The target was a Bacteroidota protein containing a C-terminal domain like that of the flagellar motor switch protein FliN. The sequence used, possibly a single domain of it, was: MSGSGGGEYVPPQRAKFDCETSQIITILSSIDLVVLKKLSVENILEIEIGKNEALIVLNADGEIIGSIVHPSTADIIECIKIGNHYEAEIIEINYPACKVKIKRS

Its site combined acidic and aliphatic strand residues with adjoining loops and a short stretch of helix. The starting binder was a 119-residue nanobody: EVQLVESGGGLVQPGGSLRLSCAASGFDFDLRYMSWVRQAPGKGLEWVATIEPFTLSTDYVDSVKGRFTISRDNAKKSLYLQMNSLRAEDTAVYYCARTRRRGPTILYRGQGTLVTVSS

Structure prediction before any mutation:
């Protein structure tokens, strides 16, 4: 677009992940379907850092249901390392897919 | 192969002190919530203390607050429990455990070390 005397074009600032307020909706990756069958919408899952800088999602019994692969994964990991904790709420199950909302807990 | 090996238990008089150690291997110790849990004779497992992997924040069951200190050395893959002002009620087998952040669920534990507090 043309720029003129009123000001320089500044590209839209990319949304920065805020450790305290950002929320993410995503479909879980690498789902354990046996574990998924035990779960329901509104269940709350814990998020931990897994191997290879991945995020793993655990149910109340400590079973891994799946992982999170998302552009914000690295940001969430850094937020966890400085003391934030995150949970994944199941918002939709369309077997074999499971959609979660990730937020600070 | 996950291994957690506790040591440092023994017989001690009330008011005494002991330091428990746990050597960990076979998992990402430095990324995990680690806890001490104990089992008194004839009783179920009781959570004692937890330490976070990054911030090293700690939490304790009320009955040991001010007397016990959990700590970790991620470079040595080791977990510790300093136990001061011991009471007969602290008599138990103490287990080093990998746990979740919340709740008493134990994902891995060692074989335990016996602490006997007896006058």
């Amino acid at each position: 677009m043309s720029g003129s005397g009123g000001g320089e074009y500044v590209p839209p600032q990319r949304a920065k992940f805020d450790c305290e307020t950002s929320q993410i909706i995503t479909i879980l990756s690498s789902i354990d379907l046996v574990v998924l069958k035990k779960l329901s919408v509104e269940n709350i899952l814990e998020i931990e850092i897994g191997k290879n800088e991945a995020l793993i999602v655990l149910n109340a019994d400590g079973e891994i249901i799946g992982s999170i692969v998302h552009p914000s994964t690295a940001d969430i990991i850094e937020c966890i390392k400085i003391g934030n904790h995150y949970e994944a709420e199941i918002i939709e199950i369309n077997y074999p897919a499971c959609k979660v909302k990730i937020k600070r807990s | 192969e996950v291994q957690l090996v506790e040591s440092g238990g023994g017989l001690v008089q009330p008011g005494g002190s002991l330091r428990l150690s746990c050597a960990a291997s076979g998992f990402d110790f430095d990324l995990r919530y680690m806890s001490w849990v104990r089992q008194a004779p004839g009783k179920g497992l009781e959570w004692v203390a937890t330490i976070e992997p990054f911030t090293l924040s700690t939490d304790y069951v009320d009955s040991v607050k001010g007397r016990f200190t959990i700590s970790r050395d991620n470079a040595k893959k080791s977990l510790y429990l300093q136990m001061n002002s011991l009471r007969a009620e602290d008599t138990a087998v103490y287990y080093c455990a990998r746990t979740r952040r919340r709740g008493p669920t134990i994902l891995y534990r060692g074989q335990g070390t016996l602490v006997t507090v007896s006058s």

Numbering is sequential along each chain rather than by an antibody scheme. All structures and changes in binding were predicted by computation, not measured.

At the outset, binder R32 and R98 formed salt bridges with target E48, while binder R100 paired with target E46. In CDR2, F54 rested against target I49, I80 and K81. CDR3 also reached the target's A60–G62 loop and H85.

The first step made the change E52N in CDR2, where the glutamate had hydrogen-bonded to target H85. When it was introduced into the template, meaning the best design so far, predicted binding weakened. The variant could not be placed reliably on the target, so loss of that bond was only a possible cause.

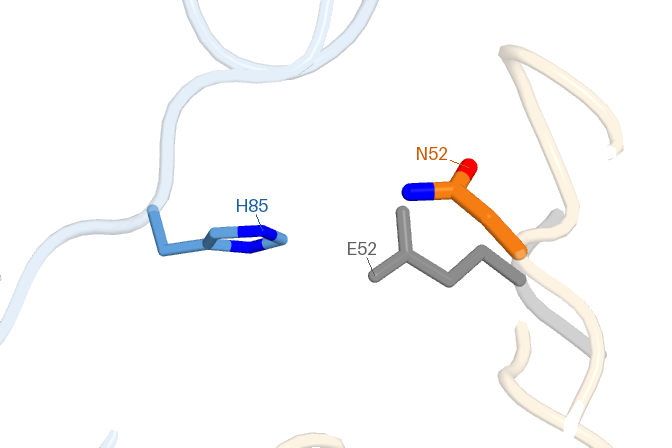
E52N is shown beside target H85, with the old side chain in gray, the new in orange and the target in blue. The close-ups each come from a single predicted structure, whose polar contacts are dashed; the text counts only contacts that most of the models share.

The next step combined F54Y, T99S and I106F. F54 had lain against target I49, I80 and K81, T99 had grazed target E48, and I106 had no lasting contact. The nanobody ended up binding far worse in the prediction. No dependable complex emerged. A tyrosine hydroxyl may have suited the largely nonpolar patch poorly, but its effect was not isolated.

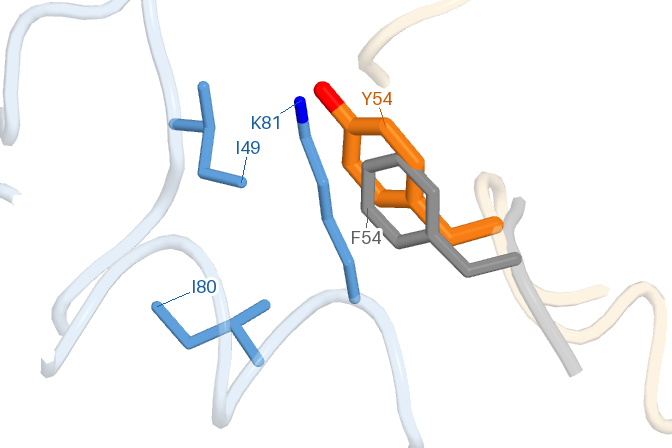
F54Y is shown with target I49, I80 and K81.

Y33W, T99I and R101K followed. Y33 had brushed target E48 and H85, T99 had brushed E48, and R101 had leaned on target H85 while hydrogen-bonding to target S105. The modelled hold became far looser. With the binding geometry uncertain, added bulk near E48 could not be distinguished from loss of the arginine as a cause.

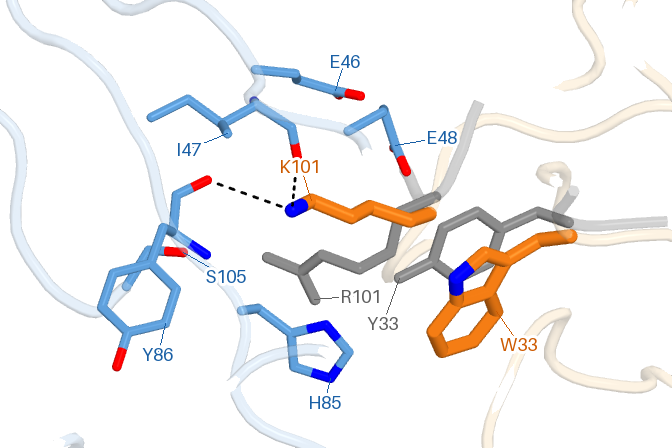
R101K and Y33W are shown with target E46, I47, E48, H85, Y86 and S105.

R101Q then changed only the arginine that met target H85 and S105. With the starting design still the baseline, it lowered predicted affinity. No trustworthy placement was obtained, though glutamine plausibly lacked the reach or positive charge that suited this position.

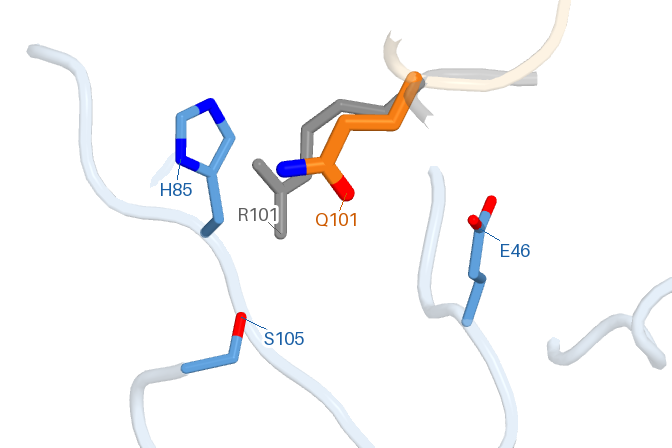
R101Q is shown with target E46, H85 and S105.

D30E, Y33E and R100M were made together. D30 had no stable partner and Y33 only skimmed target E48 and H85, whereas R100 lay against target E46 and A60, forming a salt bridge with the former and a hydrogen bond to the latter's backbone. Computed binding went up, and this variant became the template. M100 nestled against target E46 and G62, while E30 and E33 made no steady contact. Elsewhere, binder T55 met target I82, binder R101 hydrogen-bonded to target H85, and binder R102 reached target I44. Flexible, nonpolar methionine may have let the loops settle more broadly, although no single change could be credited.

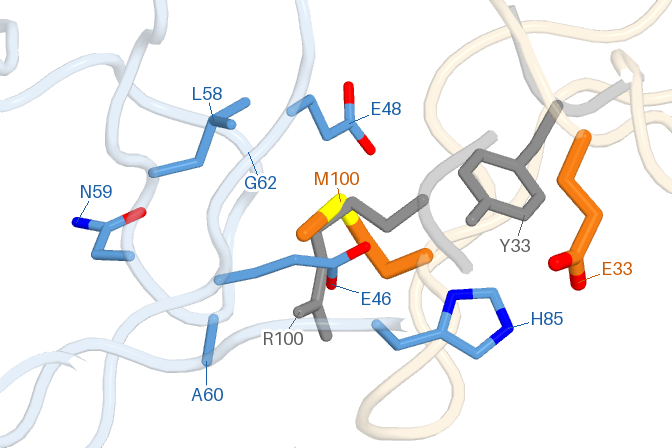
R100M and Y33E are shown with target E46, E48, A60, G62 and H85.

R102L replaced a CDR3 arginine that touched target I44 and formed a salt bridge with target E87. When it was introduced, predicted binding was essentially unchanged, and the template was retained. Leucine lay against target E46 and hydrogen-bonded to it through the main chain, perhaps offsetting the lost ion pair.

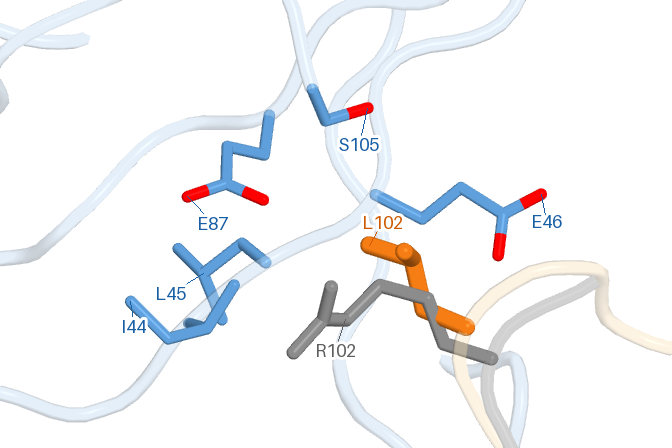
R102L is shown with target I44, L45, E46 and E87.

E52N was tried on this template too, again removing a hydrogen bond to target H85. The nanobody was predicted to bind better, and the change was carried forward. N52 only grazed H85, so the contacts did not explain the gain. Positions 33 and 52 usually lie close together in a nanobody, and a neutral amide may have relieved repulsion from the newly acquired E33. That would also fit the opposite result obtained while position 33 was tyrosine.

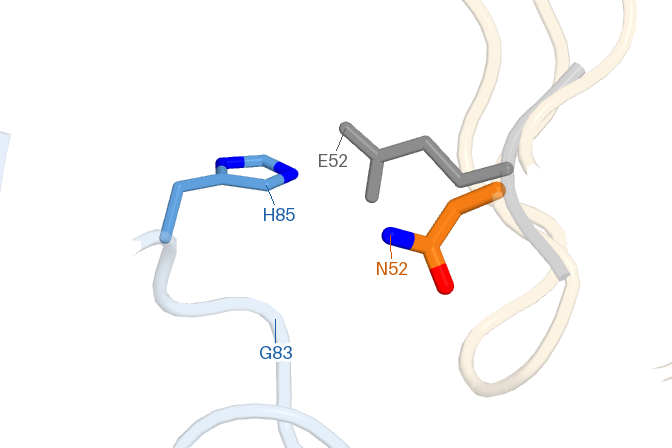
E52N is shown with target G83 and H85.

L107R altered the CDR3 leucine that rested on target G62. Relative to the template, it sharply lowered predicted affinity. Arginine kept that contact and added a hydrogen bond to the G62 backbone, but binder T105 lost its bond to the backbone of target A60. Glycine exposes a flat stretch of main chain, which a compact nonpolar residue probably covered better than a long, charged one.

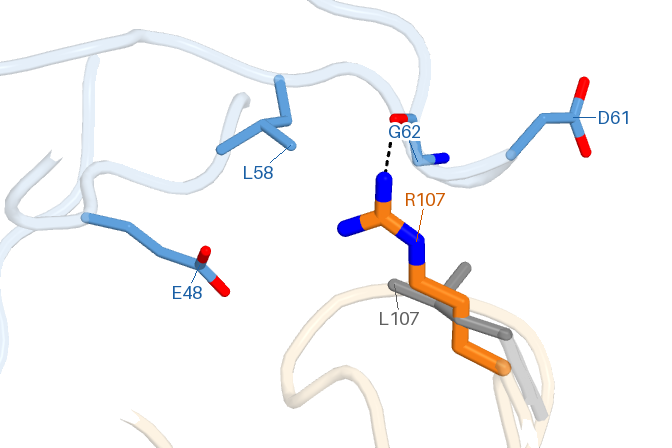
L107R is shown with target E48, L58, D61 and G62.

R101Y exchanged an arginine that now lay against target E46 and H85, hydrogen-bonding to H85 and, through its main chain, to E46. Modelled binding went down against the template. Tyrosine preserved the main-chain bond and still touched H85, but lost the hydrogen bond to it and the packing on E46. A rigid, neutral ring apparently replaced only part of what arginine offered beside an acidic residue.

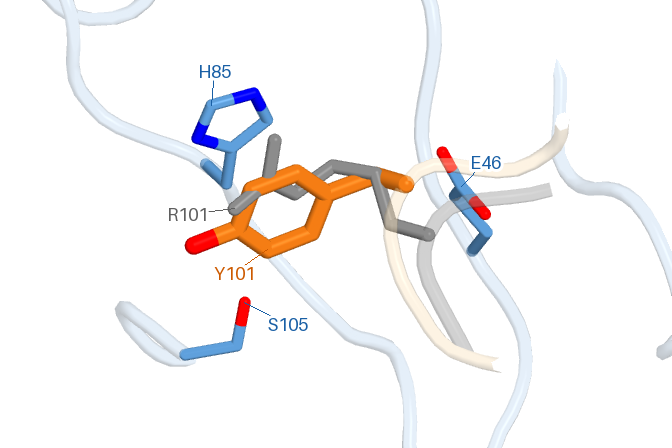
R101Y is shown with target E46, H85 and S105.

R102L was revisited with N52 in place. Here the arginine touched target I44, paired with target E87 and made a main-chain hydrogen bond to target E46. Predicted binding stayed flat, and the change was not adopted. Leucine retained the main-chain bond and leaned on E46, again suggesting an even exchange of charge pairing for packing.

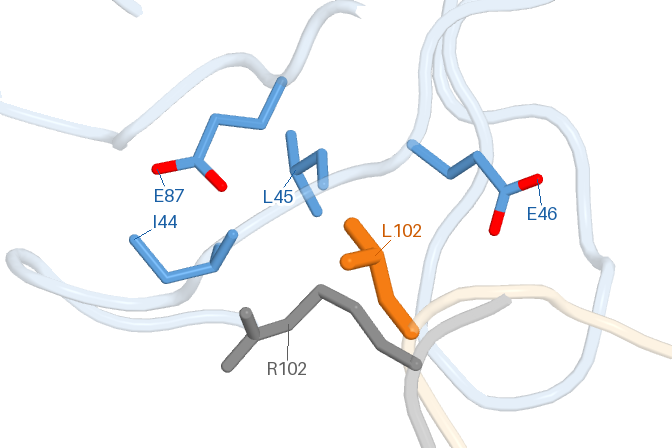
R102L is shown with target I44, L45, E46 and E87.

The next step joined R101K, T105D and L107H. R101 had engaged target E46 and H85, T105 had bonded to the backbone of target A60, and L107 had covered target G62. When these changes entered the template, computed binding weakened greatly, and no reliable arrangement was found. An aspartate near target D61 might have been repelled, but either accompanying change could also have been responsible.

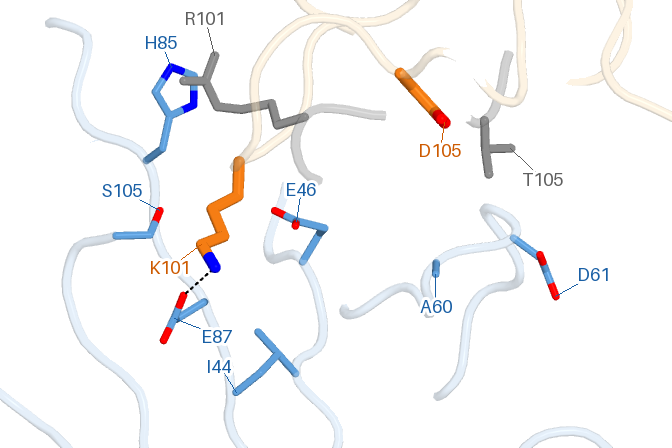
R101K and T105D are shown with target E46, A60, D61 and H85.

T55M lengthened the CDR2 residue that sat against target I82. The nanobody ended up with worse predicted binding. Methionine still touched I82 and found no new partner, so the contacts left the loss unexplained. Restraining a longer, more flexible side chain may have carried a cost with no return.

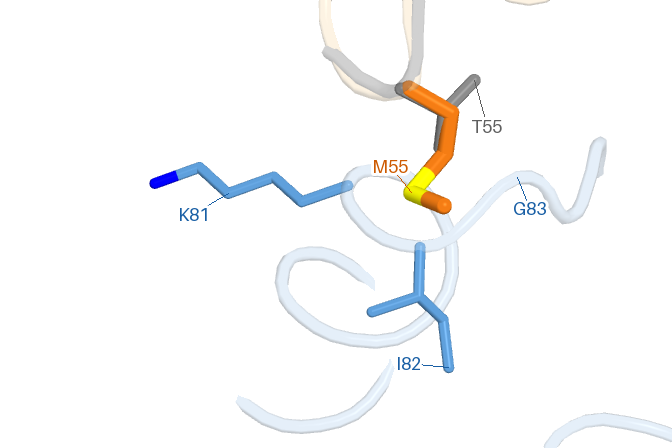
T55M is shown with target K81, I82 and G83.

L56G, R102L and P104N were then combined. Neither L56 nor P104 had a persistent contact, while R102 engaged target I44, E46 and E87. The modelled hold tightened, and the variant became the template. L102 now lay across target I44, L45, E46 and A60 and kept the main-chain bond to E46, although binder R101 lost its hydrogen bonds to target E46 and H85. G56 and N104 had no steady partners. Because R102L alone had been neutral, one or both companions probably mattered. Removing the proline, for example, may have freed CDR3 to seat the leucine more fully.

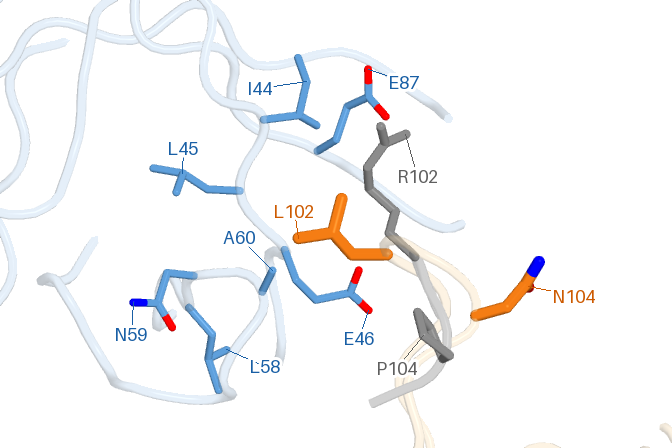
R102L and P104N are shown with target I44, L45, E46, A60 and E87.

R98V, R101T and L102S shortened the side chains that respectively paired with target E48, touched target H85 and covered the patch around target I44. With the new template as the baseline, they greatly reduced expected affinity. The complex was too uncertain to interpret, but losing both a salt bridge and nonpolar coverage was a plausible cause.

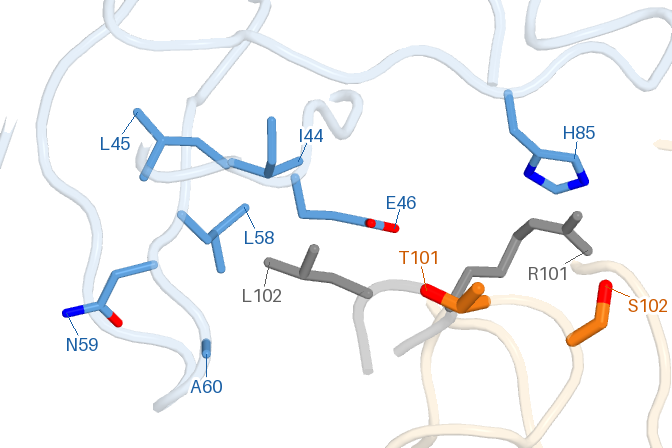
L102S and R101T are shown with target I44, L45, E46, A60 and H85, with the variant laid onto the earlier design's pose.

L107K placed lysine where leucine covered target G62. Predicted binding fell relative to the template. Lysine touched G62 and hydrogen-bonded to its backbone, and binder R101 regained its main-chain bond to target E46, but binder M100 lost contact with target A60. As with arginine, a long cation here appeared to gain a polar bond at the expense of neighbouring contacts with the same loop.

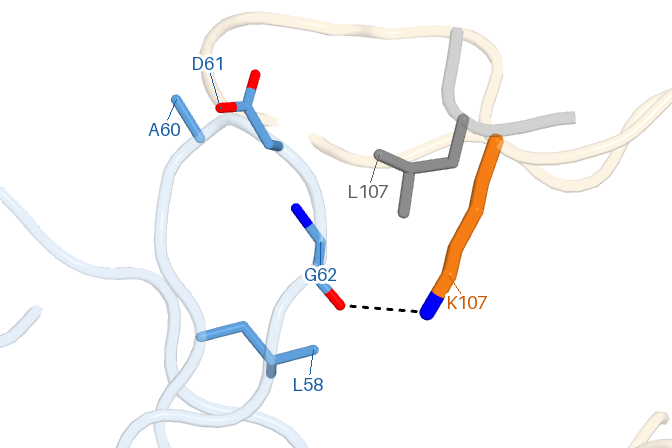
L107K is shown with target L58, A60, D61 and G62.

D28W, R32V and R101N came together. In CDR1, D28 had rested on target K51, and R32 had paired with target E48 and bonded to the backbone of target I49. In CDR3, R101 had touched target H85. When they were introduced, predicted binding weakened severely, leaving no credible placement. Valine could not reproduce the polar interactions of R32, which was a likely contributor, though never tested alone.

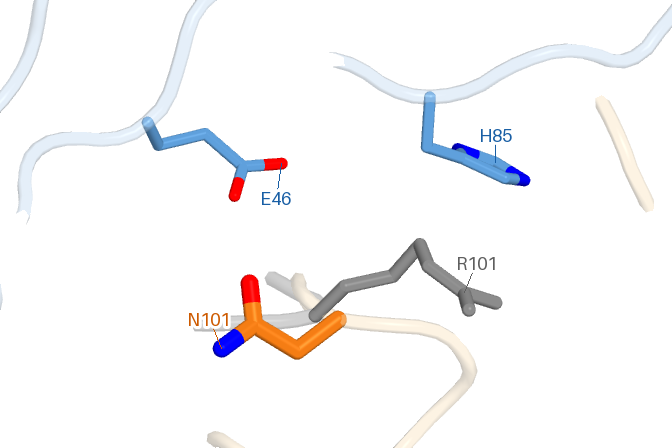
R101N is shown with target E46 and H85, with the variant superposed on the earlier design's pose.

L102F enlarged the leucine spanning target I44, L45, E46 and A60. The nanobody ended up binding far worse in the model. Its position on the target was unresolved, but the rigid ring may have been too broad for a space that had accommodated leucine and, in earlier templates, flexible arginine.

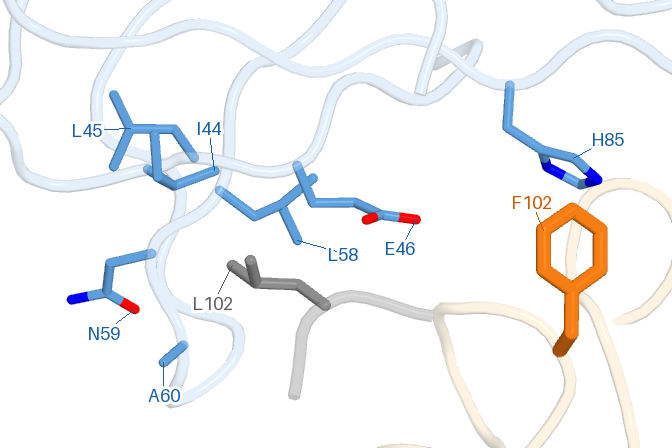
L102F is shown with target I44, L45, E46 and A60, with the variant overlaid on the earlier design's pose.

The best design therefore carried D30E, Y33E, E52N, L56G, R100M, R102L and P104N. It was predicted to bind far better than the starting nanobody, through a confidently modelled interface. Its sequence was: EVQLVESGGGLVQPGGSLRLSCAASGFDFELREMSWVRQAPGKGLEWVATINPFTGSTDYVDSVKGRFTISRDNAKKSLYLQMNSLRAEDTAVYYCARTMRLGNTILYRGQGTLVTVSS

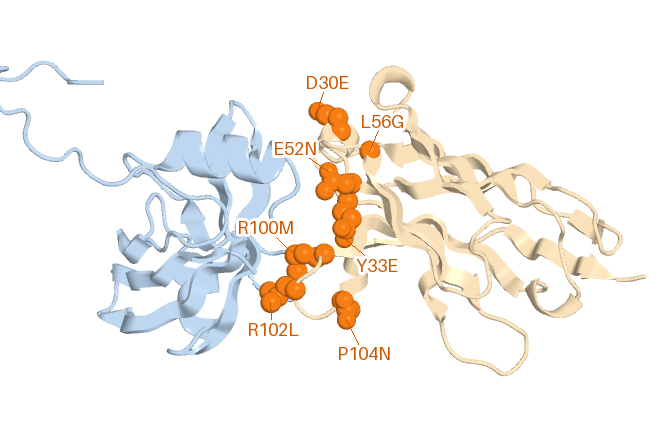
The whole final complex is shown with the target in pale blue, the binder in pale orange and the side chains that differ from the start as orange spheres.

Taken together, the predictions favored a binder that met target E48 with positive charge and covered the surrounding surface with nonpolar side chains. Binder R32 and R98 supplied the charge, F54 covered target I49, I80 and K81, and D28 and L31 rested on target K51 and G50, respectively. None of these positions was varied alone, so their importance was inferred mainly from their contacts. Target E46 did not appear to need a salt bridge: the preferred design placed binder M100 and L102 against it and target A60, with the leucine also reaching target I44 and L45 and holding E46 by a main-chain hydrogen bond.

Around this core, the predictions favored arginine at binder position 101 against target H85, leucine at 107 over target G62, threonine at 55 beside target I82, and neutral asparagine at 52 once E30, E33 and M100 were present. They disfavored phenylalanine at 102, long cations at 107, glutamine or tyrosine at 101, and methionine at 55. The preferences at 52 and 102 emerged only alongside other changes, so those residues were favored as parts of a combination.